# Side-chain substitutions at a nanobody interface with nitrite reductase

A protein surface that mixes charged and hydrophobic side chains poses a chemical problem: a binder must cover the nonpolar groups without leaving polar ones deprived of both water and a partner. The site studied here, on the small subunit of bacterial assimilatory nitrite reductase [NAD(P)H], combined lysines, arginines and aliphatic residues on strands with glutamates on a helix.

Target sequence: MEALENAVSDLNVTPVWKRLCLMEEIPRLGSRVVKSSAGDLAVFRTADDEVFAVHDKCPHKGGPLSQGIVHGRSVTCPLHSWKIDLTTGQAQAPDVGCTKPFRVKVEDGLVWLALG

Starting nanobody sequence: DVQLVESGGGLVQAGGSLRLSCAASGFTFSTYTMYWGRQAPGKGREWVSGIRGDKGVTAYASSVKGRFTISRDNAKNTLYLQMNNLKPEDTALYYCVKDNYPPGSRTFYVDGEDYWGQGTQVTVSS

Modelled complex:
Amino acid sequence: MEALENAVSDLNVTPVWKRLCLMEEIPRLGSRVVKSSAGDLAVFRTADDEVFAVHDKCPHKGGPLSQGIVHGRSVTCPLHSWKIDLTTGQAQAPDVGCTKPFRVKVEDGLVWLALG
Amino acid sequence: DVQLVESGGGLVQAGGSLRLSCAASGFTFSTYTMYWGRQAPGKGREWVSGIRGDKGVTAYASSVKGRFTISRDNAKNTLYLQMNNLKPEDTALYYCVKDNYPPGSRTFYVDGEDYWGQGTQVTVSS
């Protein structure tokens, strides 16, 4: 049974979605810190009610991205004004570096997060 | 002590309706977001619906949207789930779930920090 379980599950890897919160608990153009087994994450909500999740750590010097300013689909790090693309977790040119993105979705006002 | 006691489950034919209730005690019910979850036989726990304390925000899993309605009566400390047009795949143990964060929290924790009740069984026959 173990081999069957592994083979069937692995063929169509589906993320394990965990309930996080109602979307209204995340301010527009803002964020919330999420404590997890994968470390601290920042979950952002854009003006258009898109959500994005990245490690809550700027790639430059580790400043908390959750305290940054959201612009479109980017966040500006509070320490040195690096702009991080929330869709990829990558610093925008001319800066170089990335923070890990996590899959996150909104379904009918409920936010779901995948850690793996 | 937080207590969540679900009731209203039972056996129903496909297409039928049930109304679940959850009596809550041991916390300030009206301020916390509440959820319904369920677990089908042999499956993991699945979130069904949620409602904020001020009743202004509700959310539904796509599998139940349009058929289920979450509501609450803050004066009676009771959470409800009206389930219409029930299908055999809705068969599950249904749980009342209390969000573990205080109102207005800036920090959340993922699953496992919520308080879950004992559940009420819903069985939908074809």
């Amino acid at each position: 049974m173990e081999a069957l379980e592994n083979a069937v599950s692995d063929l169509n890897v589906t993320p394990v979605w965990k309930r996080l919160c109602l979307m209204e608990e995340i301010p527009r153009l803002g964020s919330r810190v999420v404590k997890s087994s994968a470390g601290d994450l920042a979950v952002f909500r854009t003006a258009d009610d898109e959500v994005f999740a990245v490690h809550d750590k700027c790639p430059h010097k580790g400043g908390p991205l959750s305290q940054g300013i959201v612009h479109g689909r980017s966040v500006t790090c509070p320490l040195h004004s690096w702009k991080i693309d929330l869709t990829t977790g990558q610093a925008q040119a001319p800066d170089v570096g990335c923070t890990k993105p996590f899959r996150v979705k909104v379904e009918d006002g409920l936010v779901w997060l995948a850690l793996g | 002590d937080v207590q969540l006691v679900e009731s209203g489950g039972g056996l129903v034919q496909a297409g039928g309706s049930l109304r679940l209730s959850c009596a809550a005690s041991g916390f300030t019910f009206s301020t916390y977001t509440m959820y319904w979850g369920r677990q089908a036989p042999g499956k993991g726990r699945e979130w069904v619906s949620g409602i904020r304390g001020d009743k202004g925000v509700t959310a539904y899993a796509s599998s139940v949207k349009g058929r289920f309605t979450i509501s609450r009566d803050n004066a009676k400390n009771t959470l409800y789930l009206q389930m219409n047009n029930l299908k055999p795949e809705d068969t599950a143990l249904y749980y009342c779930v209390k969000d573990n964060y205080p109102p207005g929290s800036r920090t959340f924790y993922v699953d496992g920090e919520d308080y879950w009740g004992q559940g009420t069984q819903v069985t939908v026959s074809s």

All structures and binding effects described here were predicted by computation, not measured. Numbering is sequential along each chain, and substitutions always refer to the binder. Each mutant was made from, and compared with, the parent sequence, meaning the best design at that point.

## CDR3 along the target strands

Asp99Tyr + Val110Ile was a probable improvement in predicted binding. In the third binding loop, CDR3, Asp99 had only grazed target Arg19, whereas Tyr99 lay against target Cys21 and hydrogen-bonded to the Leu20 backbone. Ile110 kept valine's contacts with target Lys18 and Val34, added Leu20, Ser36 and Leu113, and paired with the Lys35 backbone. Fuller hydrophobic coverage may have helped, although neither substitution was isolated. Both were carried forward.

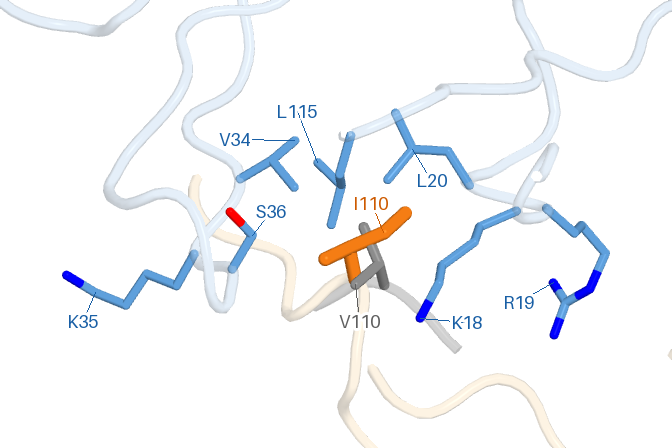
Val110Ile near target Lys18, Leu20 and Val34, with the old side chain gray, the new one orange and target residues blue. These views use one predicted model apiece and draw its polar contacts as dashes; some don't hold up in repeat predictions, and the text doesn't count them.

After Tyr109Trp, the binder was expected to bind about as before. Either ring rested against target Lys35, so the larger indole found no new partner. The parent sequence was retained.

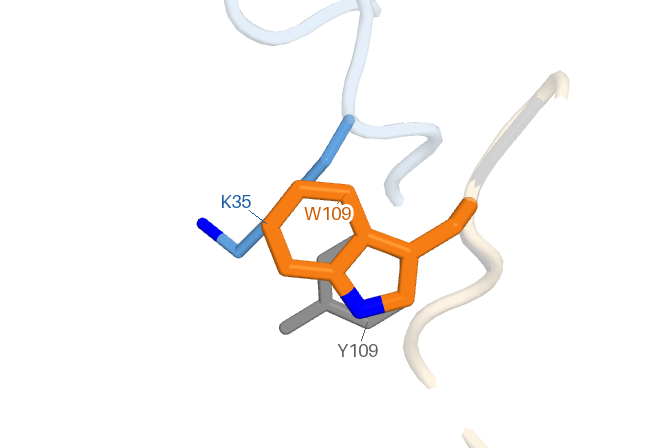
Tyr109Trp beside target Lys35.

Phe108Tyr, placed in the parent sequence, seemed favorable to predicted binding. The ring stayed against target Leu20, Cys21 and Arg32, and the backbone remained hydrogen-bonded to target Val33 and Lys35. Its packing against target Glu25 was lost and no contact appeared, leaving the gain unexplained. Tyr108 was carried forward.

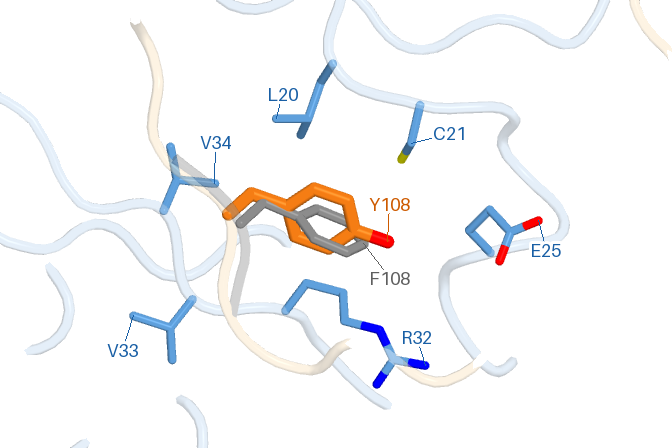
Phe108Tyr among target Leu20, Cys21, Glu25 and Arg32.

## CDR1, CDR2 and the flanks of CDR3

With Ala59Ser + Ser105Asp, predicted binding went down sharply. Position 59, in CDR2, still only brushed target Leu22 and Asp108, and position 105, in CDR3, kept its backbone hydrogen bond to target Arg32. Elsewhere, binder Arg52 lost its salt bridge to target Glu25, but the contacts did not clearly account for so large a decline. Neither substitution was kept.

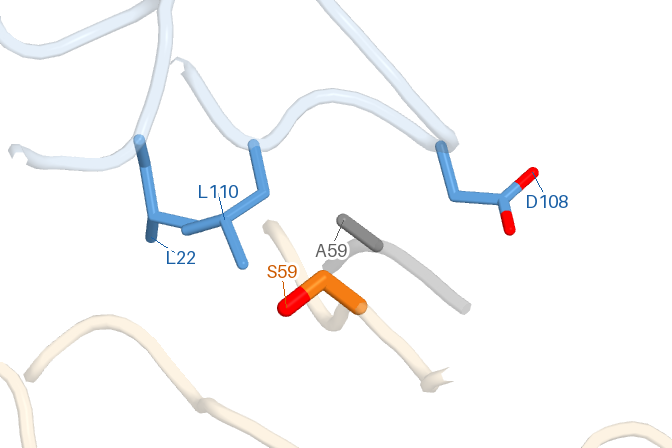
Ala59Ser near target Leu22 and Asp108.

Under Arg52Tyr + Pro102Asp + Ser105Thr, modelled binding was better. Arg52, in CDR2, had touched target Leu22 and formed a salt bridge with Glu25, whereas Tyr52 lay against the helical Glu24 and Glu25. Position 102 had no persistent contact before or after, and Thr105 gave up the backbone bond to target Arg32. The acidic helix apparently did not require an opposing charge. All three substitutions were carried forward.

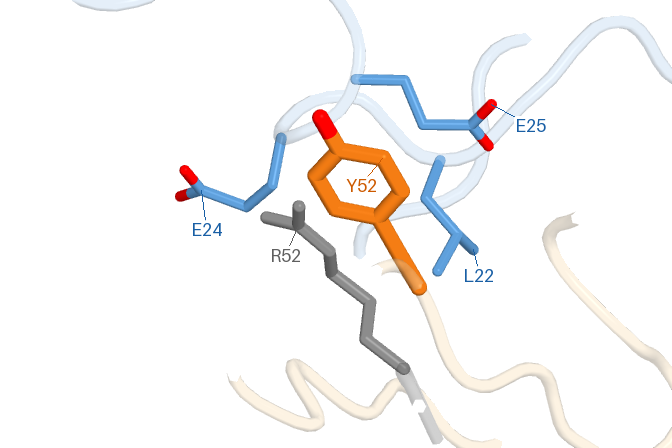
Arg52Tyr beside target Leu22, Glu24 and Glu25.

Thr33Lys + Thr107Leu was a predicted impairment, and a severe one. Thr33, in CDR1, had contacted target Leu22 and hydrogen-bonded to Glu25, while Thr107 had rested on target Val33 and Lys35. Longer side chains may not have fitted, but the mutant could not be placed reliably on the target, so the cause remained uncertain. It was discarded.

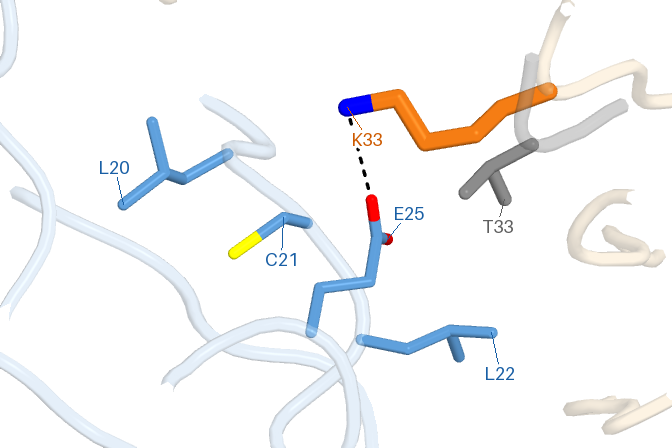
Thr33Lys near target Leu22 and Glu25.

After Tyr99Pro + Asn100Gln + Gly112Leu, the binder was predicted to bind more tightly. Tyr99 had by then hydrogen-bonded to target Arg19 and covered Leu20 and Cys21, yet Pro99 scarcely reached Arg19. Binder positions 100 and 112 made no lasting contact in either form. Contacts did not explain the gain, although adding proline and removing glycine could have stiffened CDR3. This mutant became the parent sequence.

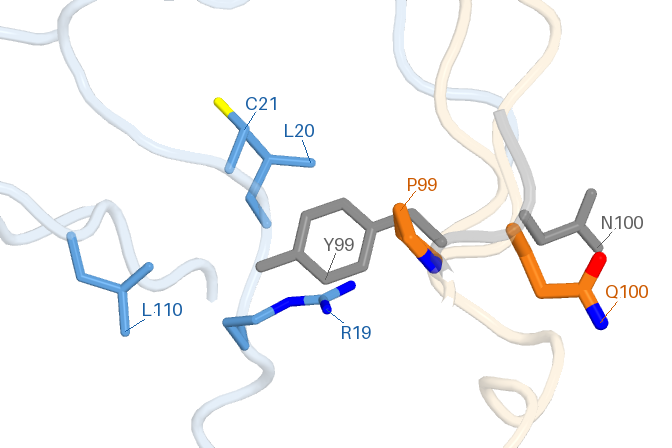
Tyr99Pro + Asn100Gln near target Arg19, Leu20 and Cys21.

Tyr52Ile seemed inconsequential for predicted binding. Isoleucine preserved the contacts with target Glu24 and Glu25 and added Leu22, suggesting that an aromatic ring was unnecessary here. Tyr52 was retained.

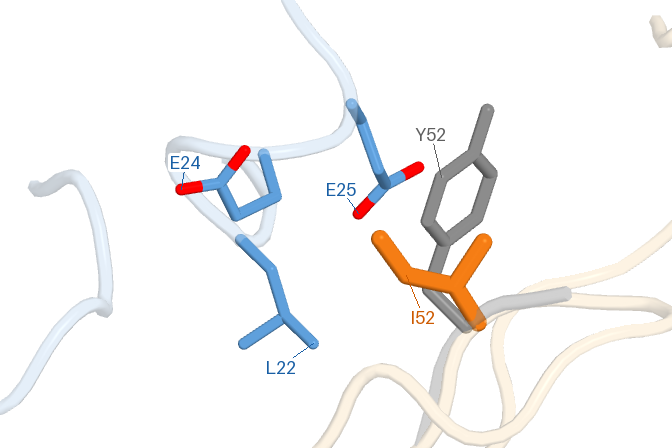
Tyr52Ile beside target Leu22, Glu24 and Glu25.

## The CDR3 contact segment and the interface rim

With Val57Ile + Arg106Tyr + Ile110Asn, computed binding went down. Position 57 still touched target Glu24, and Tyr106 stayed against target Arg32 while removing a pairing of like charges. Asn110 kept the backbone pairing but lost isoleucine's packing with target Lys18, Leu20, Val34 and Ser36, and binder Asp111 lost its salt bridge to target Lys18. A polar amide plausibly suited this largely nonpolar patch poorly. The mutant was set aside.

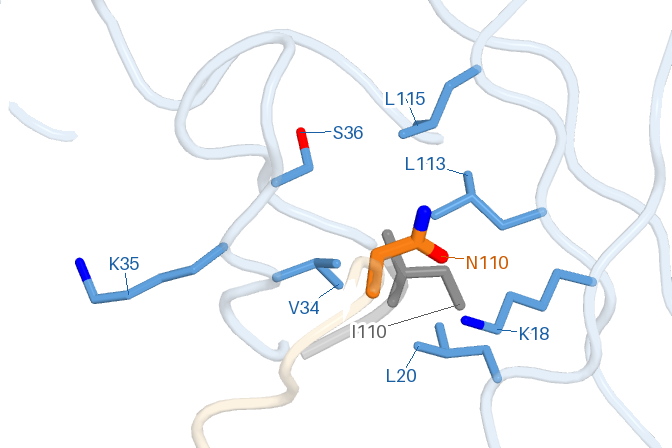
Ile110Asn among target Lys18, Leu20, Val34 and Leu115.

Under Thr107Val + Tyr109Arg + Asp114Gln, predicted binding was far worse. Val107 and Arg109 preserved their predecessors' packing, although the arginine placed a positive charge beside target Lys35. Neutral Gln114 could not maintain the salt bridge to target Arg19. Either electrostatic change, or the missing threonine hydroxyl, could have contributed. None was kept.

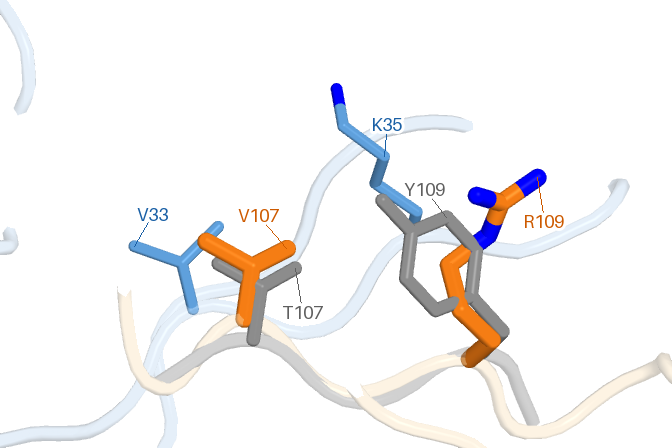
Thr107Val + Tyr109Arg beside target Val33 and Lys35.

Ala59Pro + Arg106Pro was a probable impairment of modelled binding. Pro59 pressed against target Leu22 and Gly109, which alanine had hardly reached. Pro106 stayed against target Arg32 without the like charge, while neighboring binder Thr107 lost contact with target Val33. Proline's backbone constraints, at either position, may have outweighed the apparent benefits. The parent sequence stood.

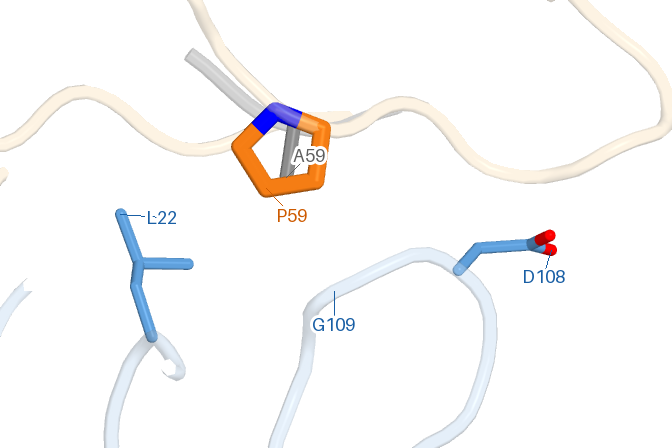
Ala59Pro near target Leu22, Asp108 and Gly109.

After Tyr109Gly + Ile110Val + Asp111Tyr, the binder was expected to bind much more loosely. The glycine left the side chain of target Lys35 nearly untouched, and the shorter valine no longer reached target Lys18, Leu20 or Leu115. Tyr111 lay against target Lys35 and Ser36 but forfeited aspartate's salt bridge to Lys18 and hydrogen bonds to Ser37. These adjacent losses may have compounded one another, and the mutant was discarded.

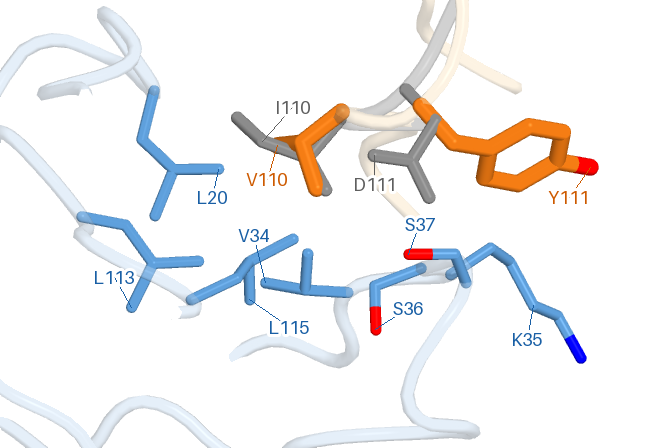
Ile110Val + Asp111Tyr near target Val34, Lys35, Ser36 and Ser37.

## The target helix and its surroundings

Asp54Glu + Tyr108Phe seemed inconsequential for modelled binding. Position 54, in CDR2, had no stable partner with either acid. Phe108 replaced tyrosine's hydrogen bond to target Glu25, present in this parent, with simple packing and kept the other contacts. Despite the earlier gain from tyrosine, its hydroxyl appeared dispensable in this combination. The parent sequence was retained.

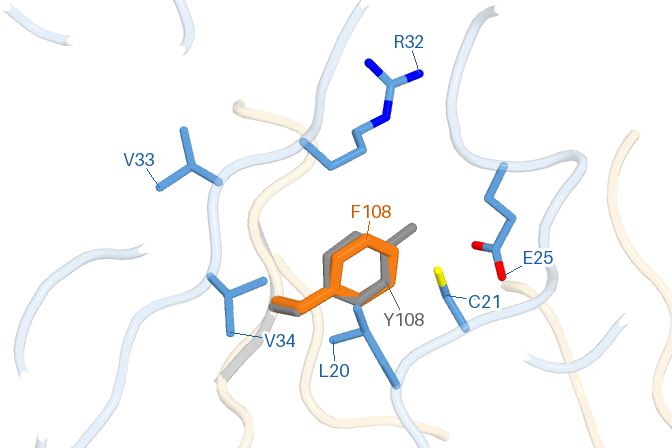
Tyr108Phe among target Leu20, Cys21, Glu25 and Arg32.

With Tyr52Glu + Tyr108Ala + Ile110Phe, predicted binding went down. Glu52 made only glancing contact with the acidic helix. Ala108 kept its backbone bonds but lost the contacts with target Leu20, Cys21, Glu25 and Arg32. Phe110 still covered the hydrophobic patch, although binder Asp111 again lost its salt bridge to target Lys18. Removal of the ring at 108 was a plausible cause, but was not tested alone. The mutant was not kept.

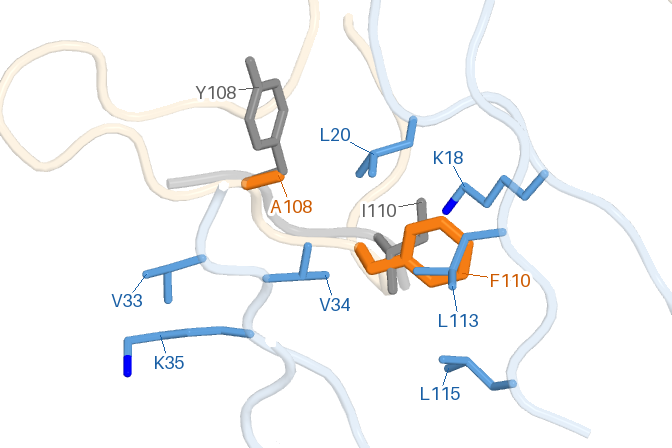
Tyr108Ala + Ile110Phe near target Lys18, Leu20 and Val34.

Under Tyr52Asp + Val97Ile + Tyr108Phe, computed binding was essentially unaffected. Asp52 lost the packing against target Glu24 and Glu25, and position 97 remained without a steady partner. Phe108 lost the hydrogen bond to target Glu25 but preserved the ring packing and backbone pairing. Tolerance of an acid at 52 suggested that the preceding decline arose more from position 108 or 110. The parent sequence stood.

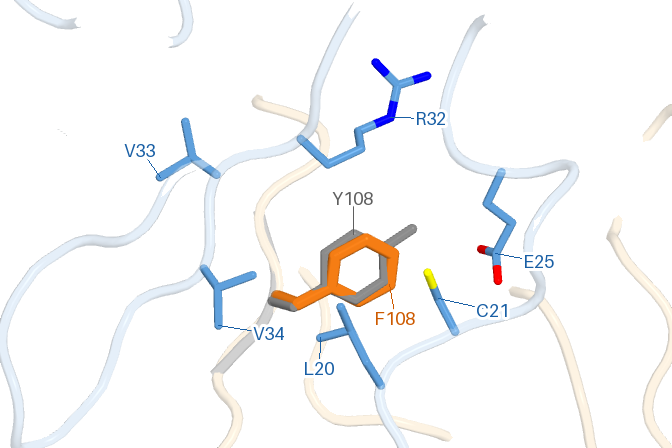
Tyr108Phe beside target Leu20, Cys21 and Arg32.

Ala59Ile was a probable wash for predicted binding. Unlike alanine, isoleucine settled against target Leu22, Gly109 and Leu110, while binder Thr33 lost its contact with target Leu22. Added bulk here apparently brought no net benefit, and Ala59 was retained.

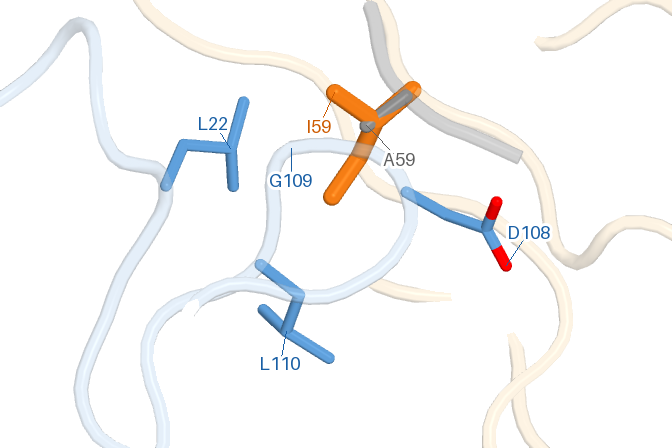
Ala59Ile near target Leu22, Gly109 and Leu110.

## The assembled interface

The best design carried Arg52Tyr + Asp99Pro + Asn100Gln + Pro102Asp + Ser105Thr + Phe108Tyr + Val110Ile + Gly112Leu. It was predicted to bind far better than the starting nanobody, and its interface was modelled with confidence.

Final sequence: DVQLVESGGGLVQAGGSLRLSCAASGFTFSTYTMYWGRQAPGKGREWVSGIYGDKGVTAYASSVKGRFTISRDNAKNTLYLQMNNLKPEDTALYYCVKPQYDPGTRTYYIDLEDYWGQGTQVTVSS

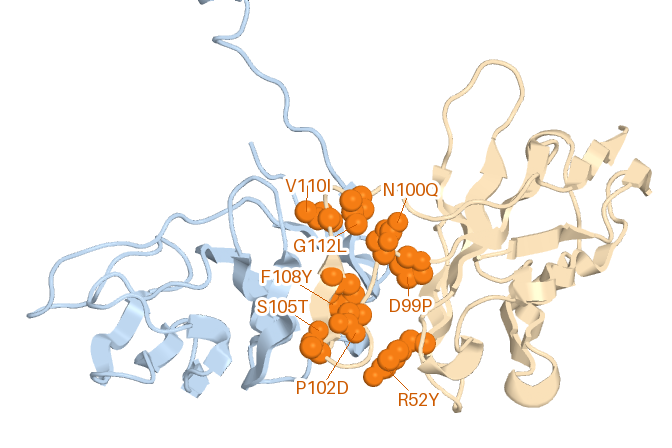
The final complex, with the target pale blue, the binder pale orange and side chains that differ from the start as orange spheres.

The predictions favored a CDR3 whose backbone paired with target Val33 and Lys35, presenting an aromatic ring at 108 to target Leu20, Cys21 and Arg32, and isoleucine at 110 to target Leu20 and Val34. They also favored keeping binder Asp111 and Asp114 opposite target Lys18 and Arg19, an aromatic residue at 109, and threonines at 33 and 107. Binder position 52 tolerated varied chemistry, and extra bulk at 59 or 109 added nothing.

The changes to avoid, inferred from combined substitutions, were a polar residue at binder position 110, loss of the rings at 108 or 109, neutralization of 111 or 114, long side chains at 33 and 107, and the pairs Ala59Pro + Arg106Pro and Ala59Ser + Ser105Asp.